# Side-chain chemistry at a nanobody interface with a PadR family regulator

The site on this PadR family transcriptional regulator from Thermoprotei posed a mixed chemical problem. Valines on its strands and a proline in a nearby loop offered nonpolar surface, but among them lay charged side chains and backbone groups that are costly to bury without a partner. A binder had to accommodate both.

Target sequence: MSRAYRRLVRKLTVEVLWLYVAKVIADSGPMRAYDIRKAIEARFGFRPRAMTVYTVVYRMVREGLLQPVRVGDSTVYSLTELGRRELEAALEYLKRVVLGLSSGSGGPSP

Starting nanobody (VHH): QVQLVETGGGLVQPGGSLRLSCTASGFSSNFNYGTWYRQAPGKQRELVAVISLSSGGTNYTDSVRGRFTISRDNTKNMVYLQMNSLKPEDTAVYYCNVGTRGSWGQGTQVTVSS

Residues are numbered sequentially along each chain, without an antibody scheme. All structures and effects described here came from computational prediction rather than measurement.

In the starting complex, binder Y33, V50 and N59 lay against the target's strand valines, while T35 and L47 covered target P30. Binder N97 engaged target D27 and S28, and framework residues Q44 and R45 met the helix bearing target R84. Each variant was made from the best design so far, called the template, and compared with it.

## Position 33 and the interface rim

The Y33I mutation replaced a CDR1 tyrosine that rested on target V71 and V76. If tested, it was expected to come out behind the template. The complex could not be modelled with confidence, but the result suggested that hydrophobicity alone did not substitute for the tyrosine.

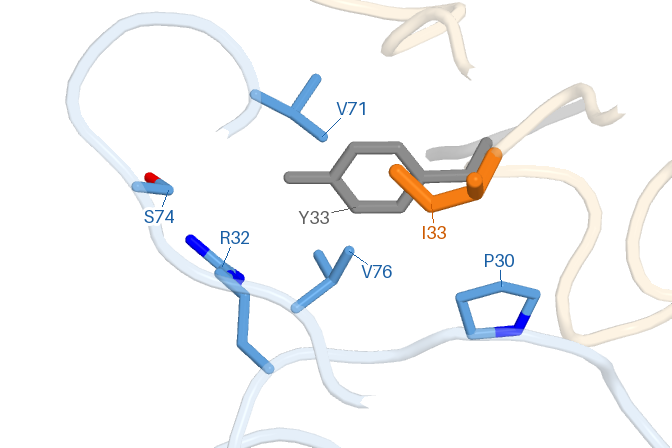
Y33I beside target P30, R32, V71 and V76, with the old side chain in gray, the new one in orange and target residues in blue. Only one of the repeated predictions is pictured each time, with dashes for its possible hydrogen bonds; some don't hold up in repeat predictions, and the text doesn't count them.

Y33R exchanged the same valine-facing ring for a long, cationic side chain. Set against the template, this variant was a weaker predicted binder. Its placement was uncertain, and a positive charge plausibly sat poorly between the valines and target R32.

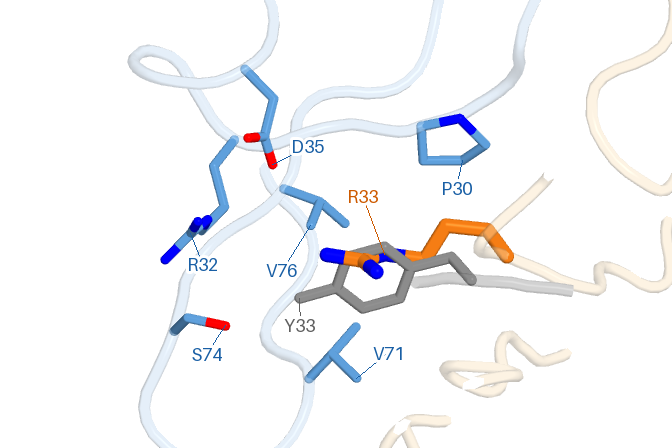
Y33R with target R32, D35, V71 and V76.

In CDR3, G102E added an acid where glycine had only grazed target D27 and S28. The prediction was that it bound the target worse. No reliable arrangement emerged; repulsion from target D27 and the loss of glycine's backbone freedom were both possible causes.

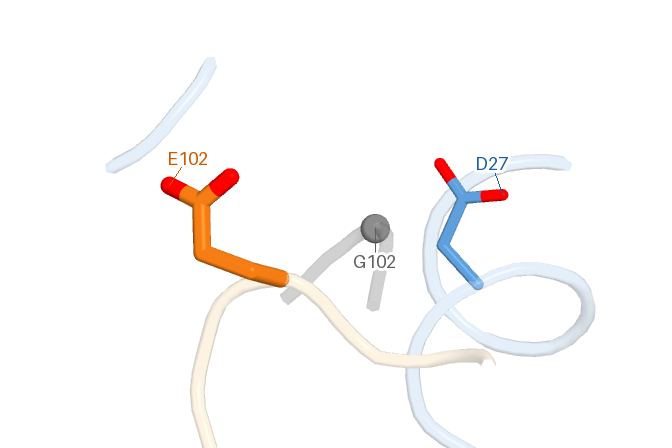
G102E near target D27, with the variant laid onto the earlier design's pose.

T58Y enlarged a CDR2 residue that lightly brushed target R70 and V71. Modelled binding moved downward relative to the template. The new contacts could not be established, although the ring may have been too bulky for this position.

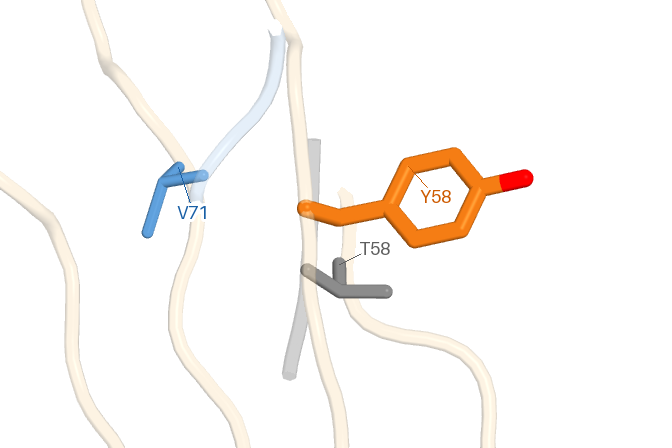
T58Y beside target V71.

Y33P put proline in place of the tyrosine covering target V71 and V76. In a test, it would be expected to trail the template. The binding geometry was unresolved, and proline probably both removed packing surface and constrained the loop.

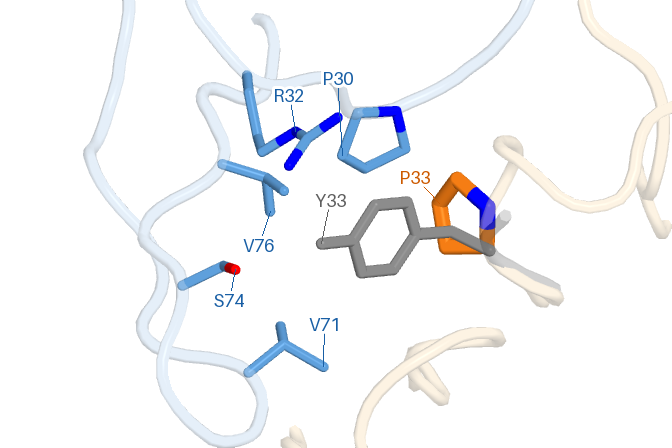
Y33P laid onto the earlier design's pose, with target P30, R32, V71 and V76.

N32D gave a negative charge to a CDR1 residue in marginal contact with target R32 and D35. Compared with the template, the variant was predicted to be a weaker binder. No dependable complex was obtained, but repulsion from target D35 may have outweighed any attraction to the arginine.

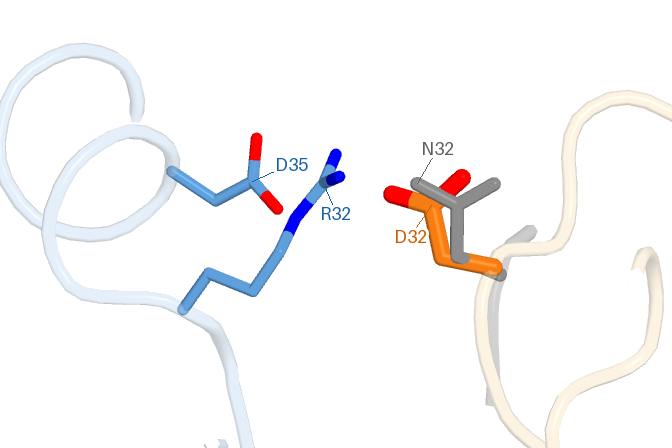
N32D with target R32 and D35.

Y33A reduced the side chain lying on target V71 and V76 to a methyl group. The computed result was poorer binding, with no well-defined docking. Since small, branched, cyclic and charged replacements had all lost ground, the broad aromatic face of tyrosine appeared to matter.

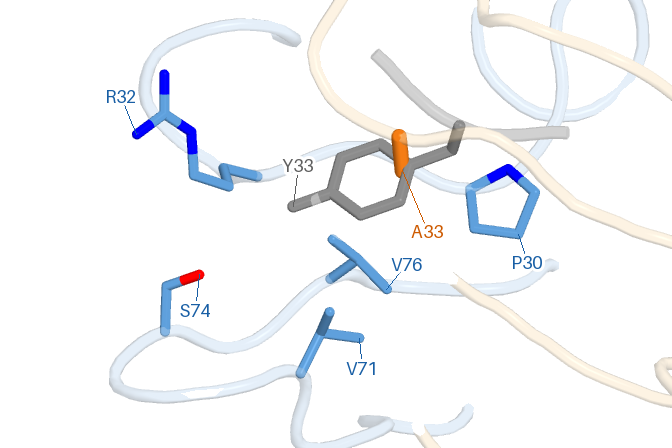
Y33A with target P30, R32, V71 and V76.

## CDR2 along the target strand

G57D placed aspartate at a glycine that scarcely reached target V71 and G72. Predicted binding moved upward, and this variant became the template. D57 now packed against both residues, while binder Q44 lost its contact with target R85. The short side chain probably filled space at the end of the strand, where its charge could remain solvated.

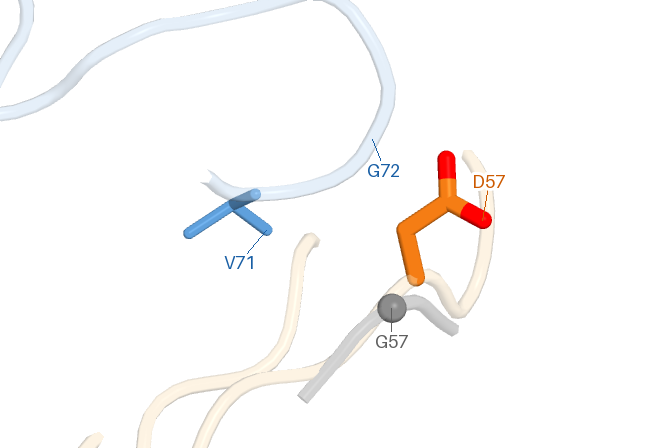
G57D against target V71 and G72.

D57L+N59R+S103I altered three binder positions. D57 had rested on target V71 and G72, N59 had contacted target V69 and R70 and hydrogen-bonded to the latter's backbone, and S103 had skimmed target D27. If tested, the combination was expected to fall far behind the template. It could not be placed reliably, and no single mutation could be blamed.

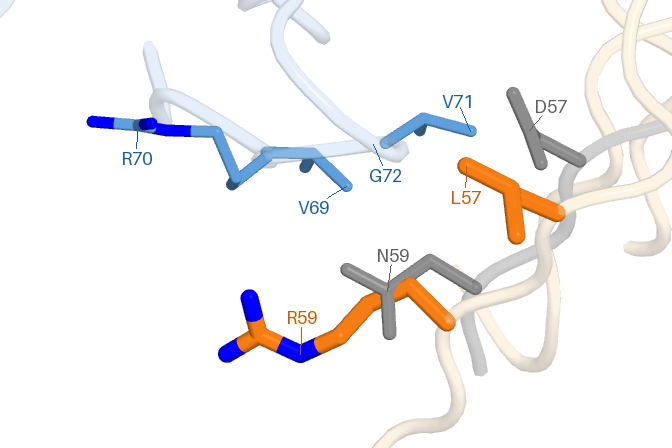
N59R and D57L along target V69, R70, V71 and G72.

N59Y alone replaced the asparagine that lay against target V69 and bonded to the backbone of target R70. Set against the template, it was a stronger predicted binder and was carried forward. Y59 retained only the packing on target V69, so an aromatic ring over this valine was apparently worth more than the lost hydrogen bond.

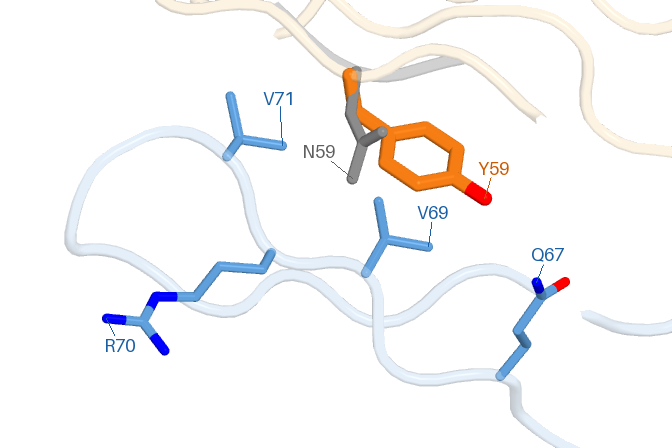
N59Y with target Q67, V69, R70 and V71.

## CDR1 and CDR3 around the proline loop

T100S removed a methyl group from a CDR3 residue with only glancing contacts to target D27 and S28. The prediction was that it bound about equally well, and the template was kept. Serine made the same faint contacts, suggesting that the methyl contributed little.

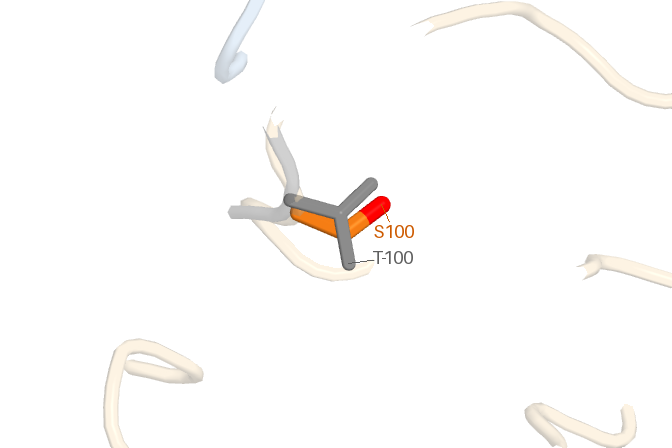
T100S, with no target residue close enough to be drawn.

N32K+G99N+R101S spanned two loops. Binder N32 had no persistent contact in this template, G99 shared a backbone-to-backbone hydrogen bond with target S28, and R101 lay against the like-charged target R43. Modelled binding rose, and all three mutations entered the template.

K32 formed a salt bridge with target D35, despite the nearby positive charges of target R32 and K38. N99 kept the original hydrogen bond and added bonds to the backbone of target S28 and P30. S101 merely brushed target S28, and binder F31 lost its packing on target A39. Charge pairing, added hydrogen bonding and relief of repulsion could each have helped, but their contributions were not separated.

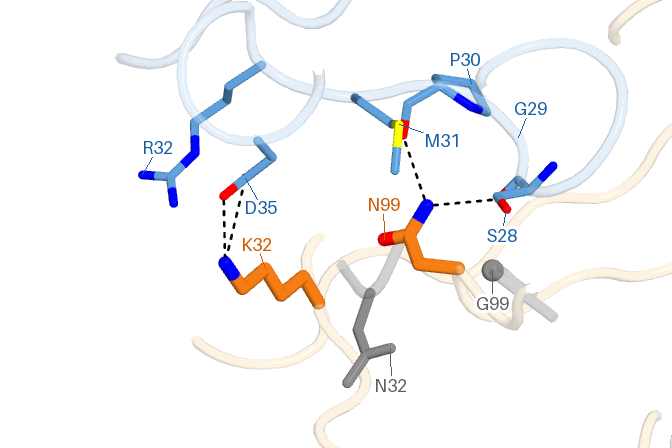
G99N and N32K with target S28, P30, R32 and D35.

## The CDR2 and CDR3 flanks

T58A shortened the threonine at the fringe of target R70 and V71. If tested, it was expected to finish level with the template, which stayed unchanged. Alanine just reached target V71, consistent with a side chain that supplied little binding surface.

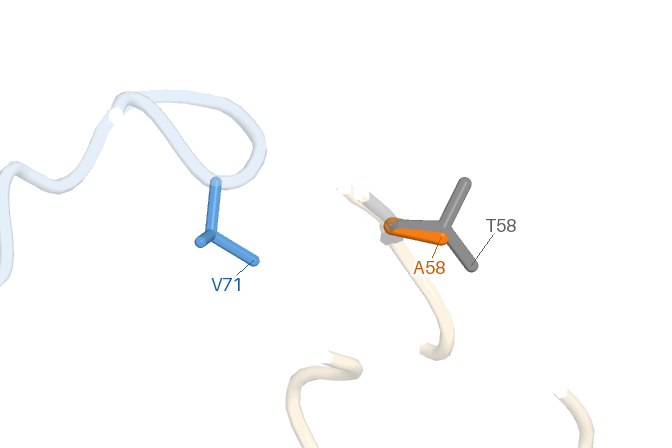
T58A beside target V71.

V50Y+D57E+Y59F changed the residues covering the strand: V50 on target V71, D57 on target V71 and G72, and Y59 on target V69. Relative to the template, this was a far weaker predicted binder, without a trustworthy geometry. Crowding at position 50, the longer acid or the missing hydroxyl might have been responsible, alone or together.

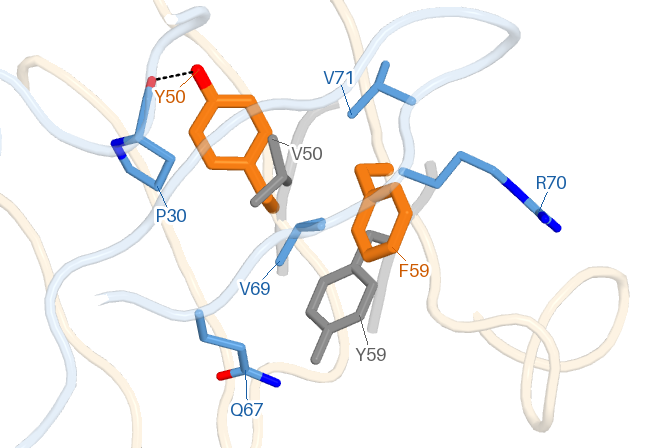
Y59F and V50Y with target P30, Q67, V69 and V71.

N97G removed a side chain that hydrogen-bonded to the backbone of target D27 and leaned on target S28. The computed outcome was much worse binding. Glycine held no lasting contact, binder N99 lost its hydrogen bonds to target S28, and binder K32 no longer packed on target D35. N97 therefore seemed to position other parts of the interface as well as making its own contacts.

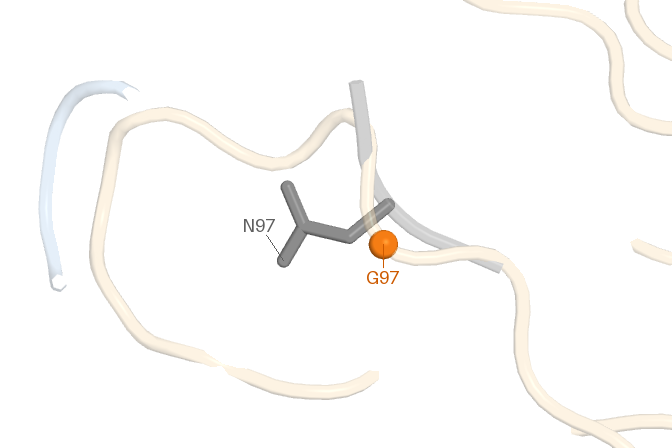
N97G, with the old binder laid onto the new pose and no target residue near enough to be drawn.

T58G deleted the side chain at the position bordering target R70 and V71. Predicted binding moved neither up nor down, and threonine was retained. Glycine still grazed target V71. Together with the alanine and tyrosine variants, this suggested that position 58 needed no side chain but disfavored a large one.

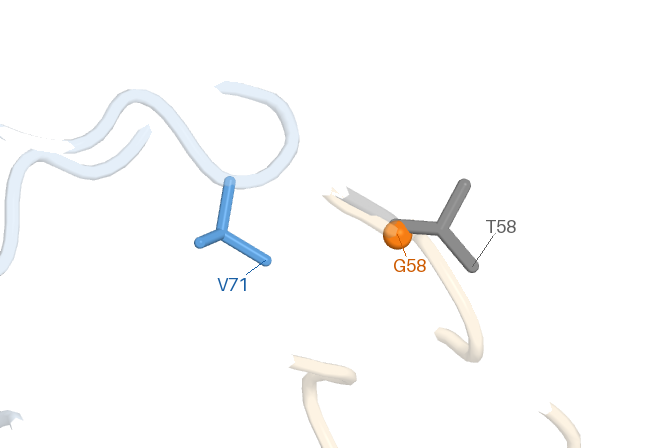
T58G beside target V71.

Y59L substituted an aliphatic side chain for the ring on target V69. In a test, it would be expected to come out far behind the template. Its orientation on the target remained uncertain. Leucine is also hydrophobic, so the advantage of tyrosine probably lay in its flat shape, reach or hydroxyl.

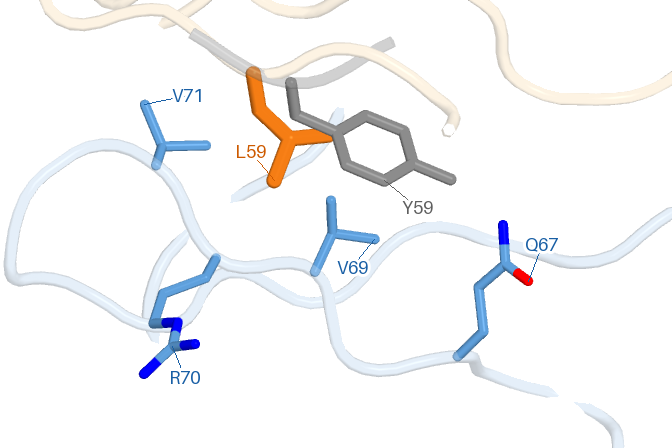
Y59L with target Q67, V69, R70 and V71.

T100I replaced a threonine whose backbone, in this template, hydrogen-bonded to target S28. The variant was a weaker predicted binder than the template. I100 only skimmed target D27 and S28, and the backbone of binder S101 bonded to target S28 instead. Given the earlier tolerance of serine, a small polar residue may have held the loop in a better position.

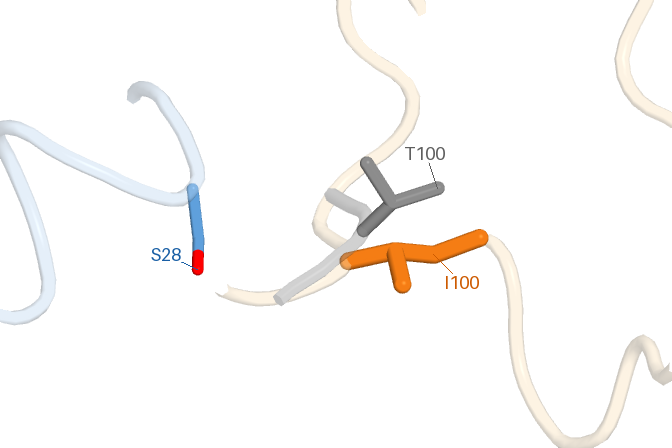
T100I near target S28.

## The assembled interface

The best design carried N32K+G57D+N59Y+G99N+R101S. It was predicted to bind far better than the starting nanobody, although confidence in its modelled interface was only moderate.

Final sequence: QVQLVETGGGLVQPGGSLRLSCTASGFSSNFKYGTWYRQAPGKQRELVAVISLSSGDTYYTDSVRGRFTISRDNTKNMVYLQMNSLKPEDTAVYYCNVNTSGSWGQGTQVTVSS

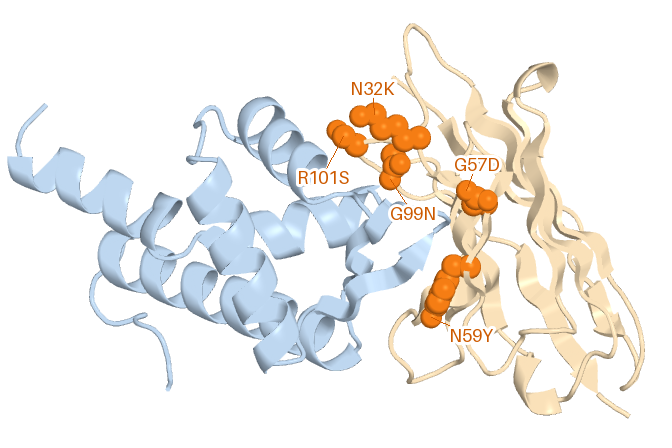
The whole final complex, with the target in pale blue, the binder in pale orange and side chains that differ from the start as orange spheres.

Over the strands, the predictions favored tyrosines: binder Y33 on target R32, V71 and V76, and Y59 on target V69. The compact binder residues V50 and D57 added packing around target V71. Binder T35 and Y37 covered target P30, Q44 met target E81, and W104 bonded to the backbone of target A26, although these positions were never varied.

On the polar side, the predictions favored hydrogen bonds to the target backbone at D27, S28 and P30, with the clearest evidence for asparagine at binder position 97. Asparagine at 99, lysine at 32 opposite target D35, and serine at 101 were favored as a group. Position 100 suited a small hydroxyl-bearing residue, and position 58 tolerated small ones.

The predictions argued against replacing either tyrosine with a nonaromatic residue, removing the N97 side chain, placing acids at binder positions 32 or 102, and adding bulk at 58 or 100.